The surface in question was a helical stretch where small hydrophobic side chains lie among charged ones. It belongs to a helix-hairpin-helix DNA-binding motif class 1 domain-containing protein from Gammaproteobacteria, and the binder was a nanobody of 123 residues.

Target sequence: MKNVKTLPGVLLLSLLAVLPFWQSVTADETSSQEVMQQTAMVNINTATADELASLLKGIGEKRAVAIVAYREENGPFTTVEQLQSVKGVGEKVLEQNRANLSVK

Starting nanobody: EVQLLESGGGEVQPGGSLRLSCAASGFQFKYYAMSWYRQAPGKQREWVSTISDDGETKYAESVKGRFTISRDNAKNTLYLQMSSLRAEDTAVYYCARGYWYNGRTTREPNLVWGQGTLVTVKP

Here is the predicted structure of the unmutated complex.
Amino acid sequence: MKNVKTLPGVLLLSLLAVLPFWQSVTADETSSQEVMQQTAMVNINTATADELASLLKGIGEKRAVAIVAYREENGPFTTVEQLQSVKGVGEKVLEQNRANLSVK
Amino acid sequence: EVQLLESGGGEVQPGGSLRLSCAASGFQFKYYAMSWYRQAPGKQREWVSTISDDGETKYAESVKGRFTISRDNAKNTLYLQMSSLRAEDTAVYYCARGYWYNGRTTREPNLVWGQGTLVTVKP
Repeated sequence: MKNVKTLPGVLLLSLLAVLPFWQSVTADETSSQEVMQQTAMVNINTATADELASLLKGIGEKRAVAIVAYREENGPFTTVEQLQSVKGVGEKVLEQNRANLSVK
Repeated sequence: EVQLLESGGGEVQPGGSLRLSCAASGFQFKYYAMSWYRQAPGKQREWVSTISDDGETKYAESVKGRFTISRDNAKNTLYLQMSSLRAEDTAVYYCARGYWYNGRTTREPNLVWGQGTLVTVKP
């Protein structure tokens, strides 16, 4: 049911936990960012309200519903910054999630 | 788990009234638009009415003036008060969860459906 569908986020995080042989990973470039982007990216144009509420920090069901309603009316987001056009989604929420957001 | 359970259907004479209820659970009811749809035998499911999270309402032309949609956010319950019922109102009535924009609730993938309750208007 719906609880089973929340597993994608957990499964992605599990994959992250299996990766590192830390012995030679002096990850000094974007390796942490790449791993986070690969396994935790949330596409704000395709995610359901349930996925948005479950995967994004500082976004509860009210804001998640508002995001989906906004894109249904106004068309897909073209930048992640456009999330701030949604009532109740401000700069703090955007910055908490920026590394995990995509429009594609 | 998201659940929508309709009740209140039954048999009624032409001109009569019924009140349908939809009990919602598994989500924050007050944040969603809620709708009624109906499906008569052999026909496609058709939209009946929608109420927004803020209480704005819209109705299909065929039911305007006869049906009233309402919600009680404290009880997580959607209602449809049906009056002046006619034979063509005979259908299975479905509760649906969705979103409000431009007087519409909508489309896939965001609609969640109840199981339906049968309304029969006797000839």

All structures and binding outcomes here are a computer model's predictions, not measurements. Numbering runs sequentially along each chain, without an antibody scheme. A script chose the changes, which fell in the nanobody's binding loops (CDRs), and applied them to the best design so far, the incumbent.

## Trial 1: Y31F, Y32L, R107K

Two CDR1 tyrosines became phenylalanine and leucine, and a CDR3 arginine became lysine. Their original contacts were unknown, because the starting nanobody could not be placed reliably on the target. With these changes, predicted binding was looser. The variant's placement was also uncertain, so contacts offered no explanation.

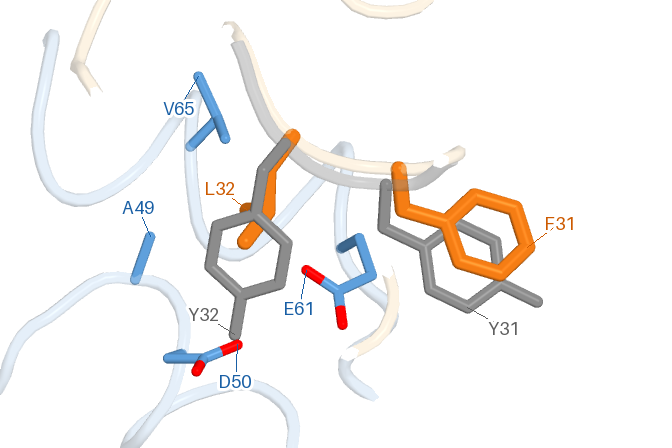
Y32L and Y31F near target A49, D50, E61 and V65, with the old binder laid onto the new pose, old side chains gray, new ones orange and target residues blue. Dashes in these pictures mark polar contacts in a single prediction; only those that persist from model to model count as bonds in the text.

## Trial 2: Y31Q, Y32L, Y101M

Again from the start, Y31Q and Y32L removed aromatic rings from CDR1, and Y101M removed one from CDR3. What they produced was weaker predicted binding. The rings may have mattered, but there was no dependable structure to show how.

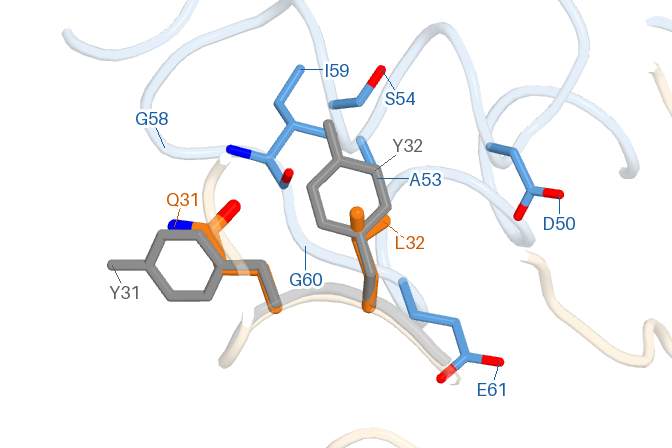
Y31Q and Y32L near target D50, S54, I59 and E61, with the old binder laid onto the new pose.

## Trial 3: Y99L

Y99L alone swapped a CDR3 tyrosine, its partners still unknown, for leucine. The change weakened modelled binding. Although neither design docked convincingly, this suggested that tyrosine offered something a smaller hydrophobic side chain did not.

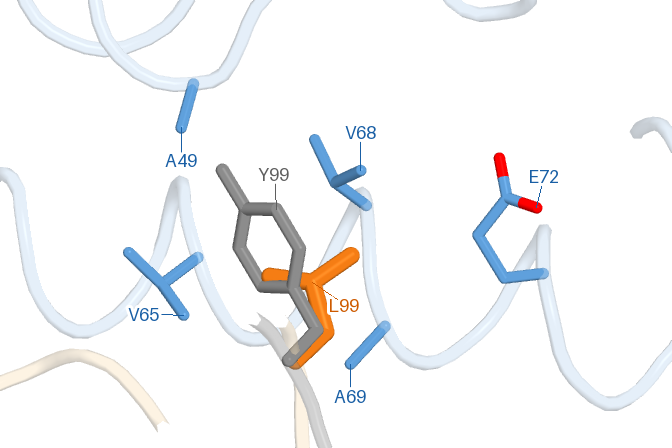
Y99L with target V65, V68, A69 and E72.

## Trial 4: Q28T, T105P, P109R

Q28T shortened a CDR1 side chain, while T105P and P109R added one proline to CDR3 and removed another. None of the old residues had known contacts. The predicted effect was favorable, and this variant became the incumbent.

The nanobody now had a credible position, with T28 hydrogen-bonded to target E61. Its P105 and R109 made no lasting contact, though prolines restrict the backbone and could have reshaped the loop. The gain could not be assigned to any one change.

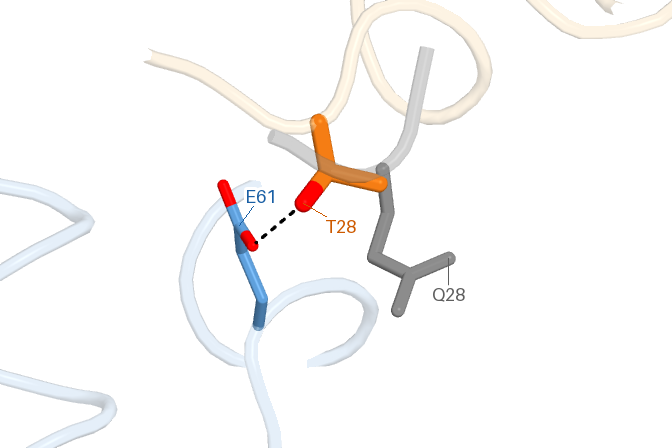
Q28T with target E61.

## Trial 5: Y31Q, Y99V, E108R

Y31Q replaced a ring lying against target E61 and K62, and Y99V replaced one covering target V65, V68 and A69. E108R reversed the charge of a CDR3 residue with no regular partner. Together they gave far looser predicted binding, and the defined position was lost. Removing rings from two parts of the interface was a plausible cause.

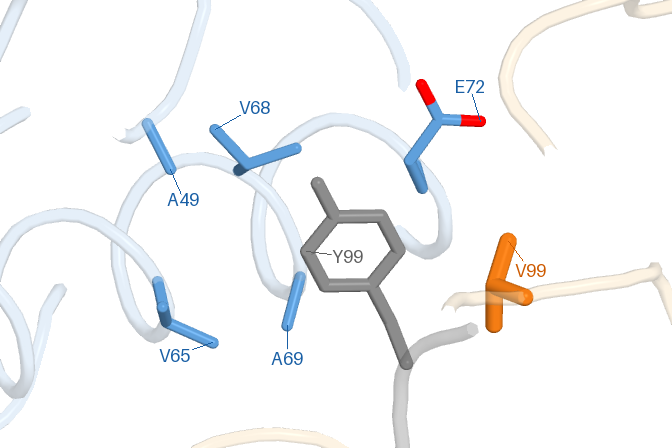
Y99V near target V65, V68 and A69, with the variant laid onto the earlier design's pose.

## Trial 6: Y32F, Y101W, R107Y

Y32F took the hydroxyl off a ring touching target V65. Y101W enlarged the ring beside target A69, Y70 and E73, and R107Y replaced an arginine that grazed target E72. The result was much weaker computed binding, with no reliable placement. Simply having aromatic residues at these positions was apparently not enough.

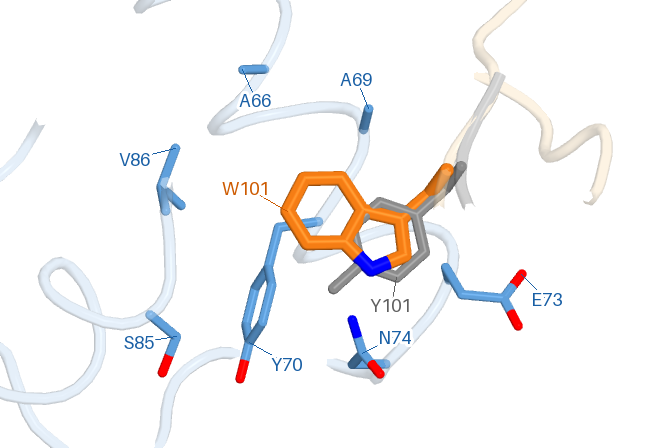
Y101W with target A69, Y70, E73 and N74.

## Trial 7: Y99D, W100F, Y101I

Three CDR3 neighbors changed together. Y99 had covered target V65, V68 and A69, W100 had brushed target A69, and Y101 had rested against target A69, Y70 and E73. The changes greatly weakened predicted binding and left the complex uncertain. Aspartate facing a hydrophobic patch was one suspect, though this trial did not isolate it.

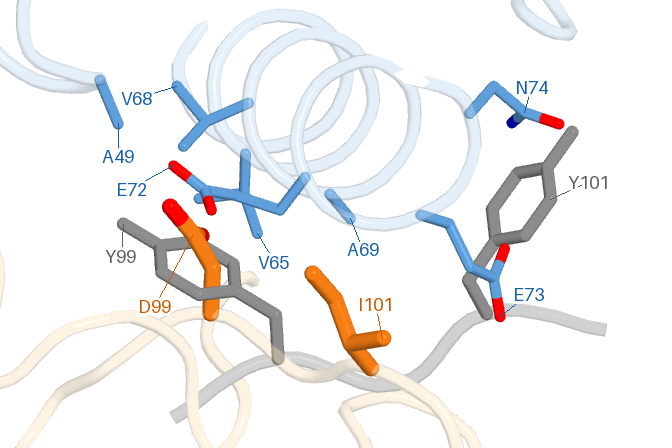
Y99D and Y101I with target V65, V68, A69 and E73.

## Trial 8: Y99D

Y99D now came alone, replacing the ring over target V65, V68 and A69. Its modelled effect was strongly unfavorable, and no trustworthy arrangement remained. Valine and alanine offer a nonpolar surface that a broad ring can shield from water. A short, charged aspartate probably covered little of it and was costly to bury.

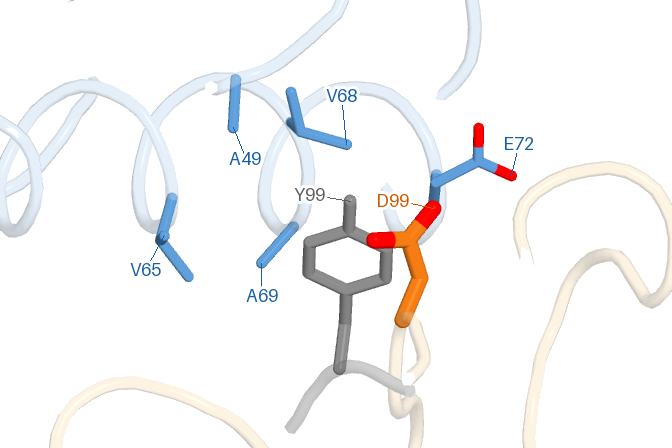
Y99D with target V65, V68, A69 and E72.

## Trial 9: Y32S

Y32S cut the CDR1 tyrosine touching target V65 down to serine. With that change came looser predicted binding, a plain loss though smaller than with Y99D. The variant could not be placed with confidence. Serine kept a hydroxyl but presumably lacked the reach and surface to cover the valine.

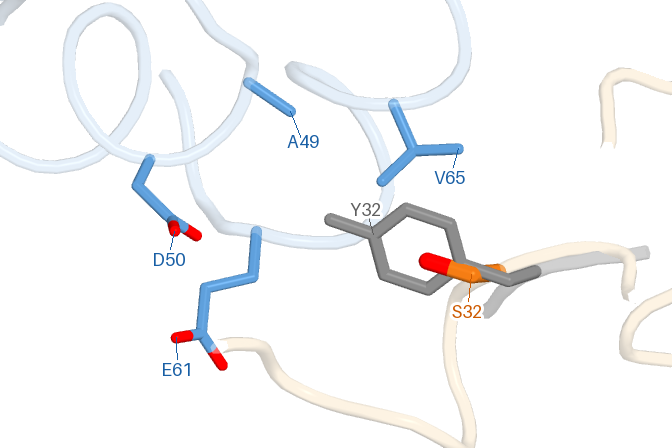
Y32S with target A49, D50, E61 and V65.

## Trial 10: T28R, Y32R, Y99W

Arginines replaced T28, which bonded to target E61, and Y32, which touched target V65. Y99W enlarged the ring over the hydrophobic patch. What this produced was far weaker predicted binding, without a settled position. Arginine near a glutamate can look attractive, but these bulkier residues may not have fitted the space.

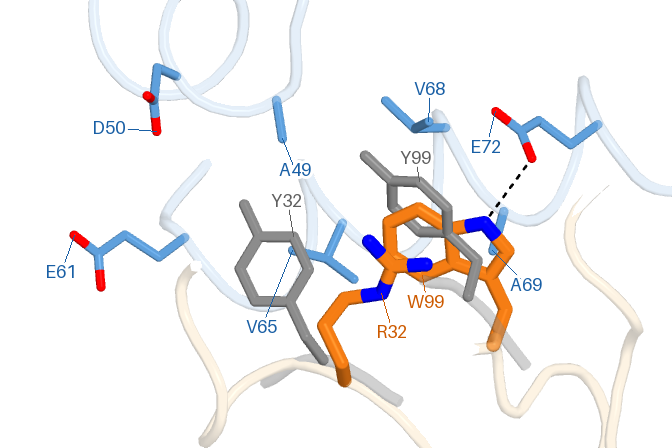
Y99W and Y32R with target E61, V65, V68 and A69.

## Trial 11: Y99D, W100F, R107S

Y99D again replaced the ring on the hydrophobic patch, while W100F and R107S altered residues in glancing contact with target A69 and E72, respectively. The set sharply weakened computed binding, and the docking became unreliable. Y99D had done similar damage alone, so it could account for the loss.

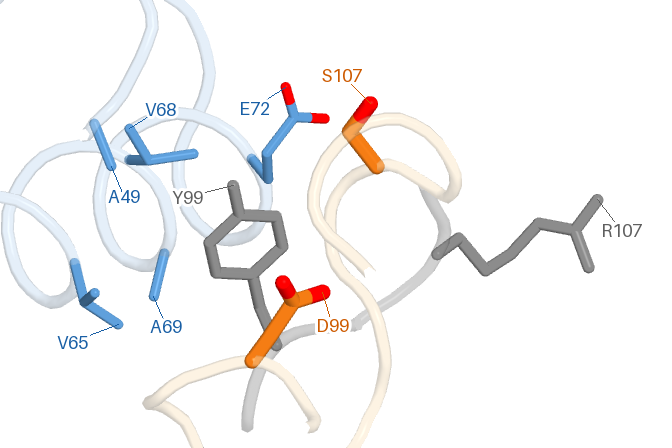
Y99D and R107S with target V65, V68, A69 and E72.

## Trial 12: Y101I, N102G, E108R

Y101I replaced the ring beside target A69, Y70 and E73. N102G and E108R changed CDR3 residues that had no persistent contacts. The predicted effect was favorable, and all three changes passed into the new incumbent.

I101 still touched target Y70 and E73, and G102 stayed out of contact. R108 now lay against target E72, and their backbones shared a hydrogen bond. Replacing a negative charge probably suited this acidic part of the helix, and glycine may have let the loop bend toward it.

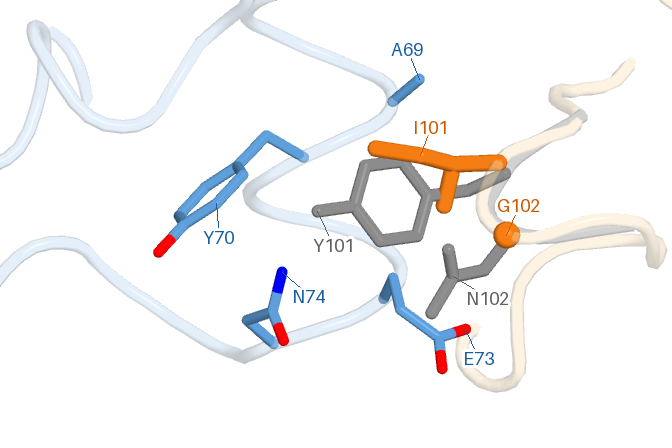
Y101I and N102G with target A69, Y70, E73 and N74.

## Trial 13: I101Y

I101Y put tyrosine back where isoleucine met target Y70 and E73. With it, predicted binding became far tighter, and the variant took over as incumbent.

The ring touched the same residues, so its partners alone did not explain the gain, though its broader face may have fitted them better. The result implied that the previous trial had gained despite Y101I, through N102G, E108R or both.

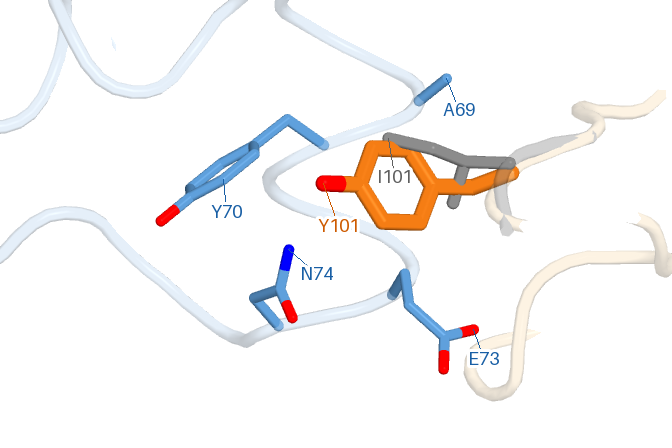
I101Y with target A69, Y70, E73 and N74.

## Trial 14: Y32T, Y101L, R108Y

Y32T removed the ring at target V65, and Y101L the ring at target Y70 and E73. R108Y replaced an arginine that by now held target E72 through both a salt bridge and a backbone hydrogen bond. The outcome was much weaker modelled binding, with no dependable placement. Lost ring surface and lost charge pairing could each have contributed.

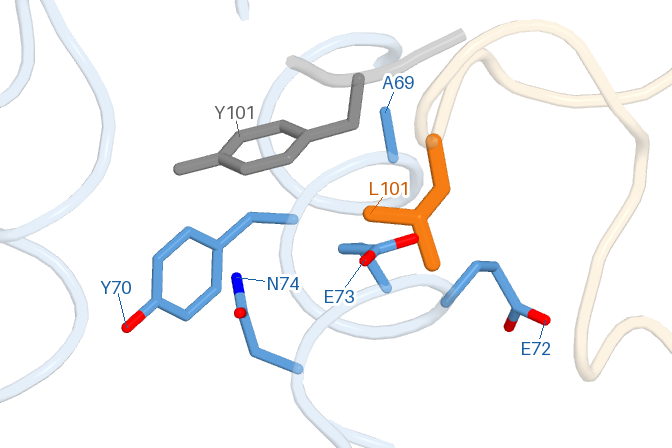
Y101L near target Y70, E72 and E73, with the variant laid onto the earlier design's pose.

## Trial 15: Y101I, R107T, R109G

Y101I again replaced the ring at target Y70 and E73. R107T changed a residue that leaned on target E73 and made a backbone hydrogen bond to it, and R109G changed one with no stable partner. Together they greatly weakened predicted binding.

I101 touched target A69, Y70 and E73, T107 kept only the hydrogen bond, and G109 skimmed target E72. Elsewhere, binder T106 came away from target A69 and E72, and binder R108 lost its backbone bond, suggesting that the loop had shifted.

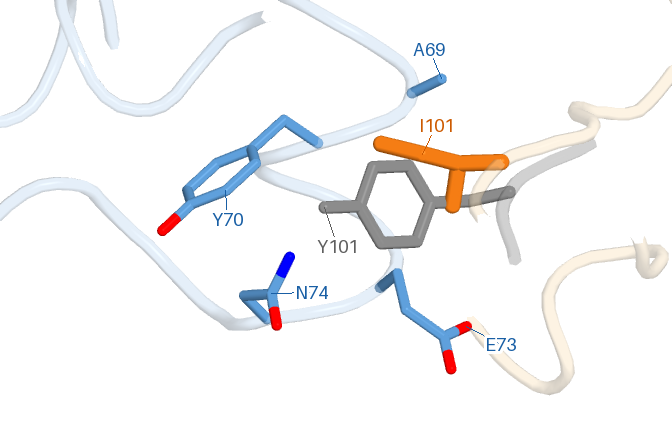
Y101I with target A69, Y70, E73 and N74.

## Trial 16: E56T, G102N, N110S

E56T in CDR2 and G102N in CDR3 altered residues without consistent contacts, while N110S shortened one resting against target E72. The computed effect was strongly unfavorable.

S110 kept that contact and added a hydrogen bond, while T56 and N102 remained unengaged. However, binder R107 no longer nestled against target E73, and binder R108 lost its packing and backbone bond with target E72. The loop may have needed glycine at 102, although that change was not tested alone.

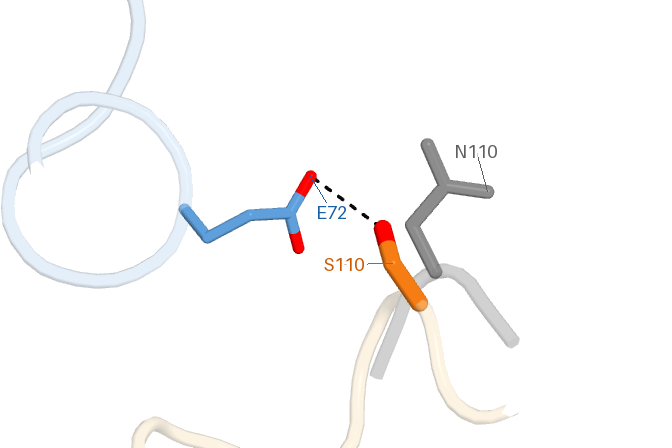
N110S with target E72.

## The final design

The best design was the one from trial 13, with far better predicted binding than the start and a confidently modelled interface. It carried Q28T, N102G, T105P, E108R and P109R.

Final nanobody: EVQLLESGGGEVQPGGSLRLSCAASGFTFKYYAMSWYRQAPGKQREWVSTISDDGETKYAESVKGRFTISRDNAKNTLYLQMSSLRAEDTAVYYCARGYWYGGRPTRRRNLVWGQGTLVTVKP

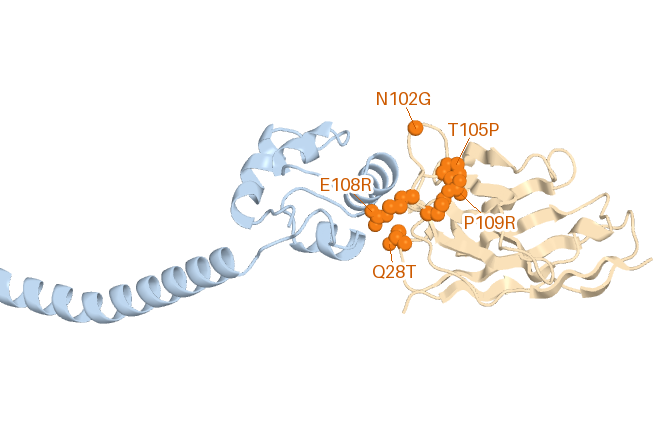
The whole final complex, with the target pale blue, the binder pale orange and side chains that differ from the start as orange spheres.

## What this target wants

The predictions favored tyrosines along the target helix. Binder Y31 covered target E61, K62 and V65, Y32 met target V65, Y99 spanned target V65, V68, A69 and E72, and Y101 lay against target Y70 and E73. Single changes supported tyrosine at 32, 99 and 101, while the evidence at 31 came only from combinations.

Around these rings, the favored design met the target's glutamates with polar and positive residues. Binder T28 hydrogen-bonded to target E61, and R104 and R108 formed salt bridges with target E73 and E72, respectively. Binder T106 and N110 added close contacts, and backbone hydrogen bonds at 107 and 108 secured CDR3, perhaps helped by glycine at 102.

The predictions argued against aspartate over the hydrophobic patch and against smaller, nonaromatic replacements for the tyrosines. Tryptophan at 99 or 101 also fared poorly, though only in mixed trials. So did combinations that cost R108 its backbone bond with target E72, even when a new hydrogen bond appeared nearby.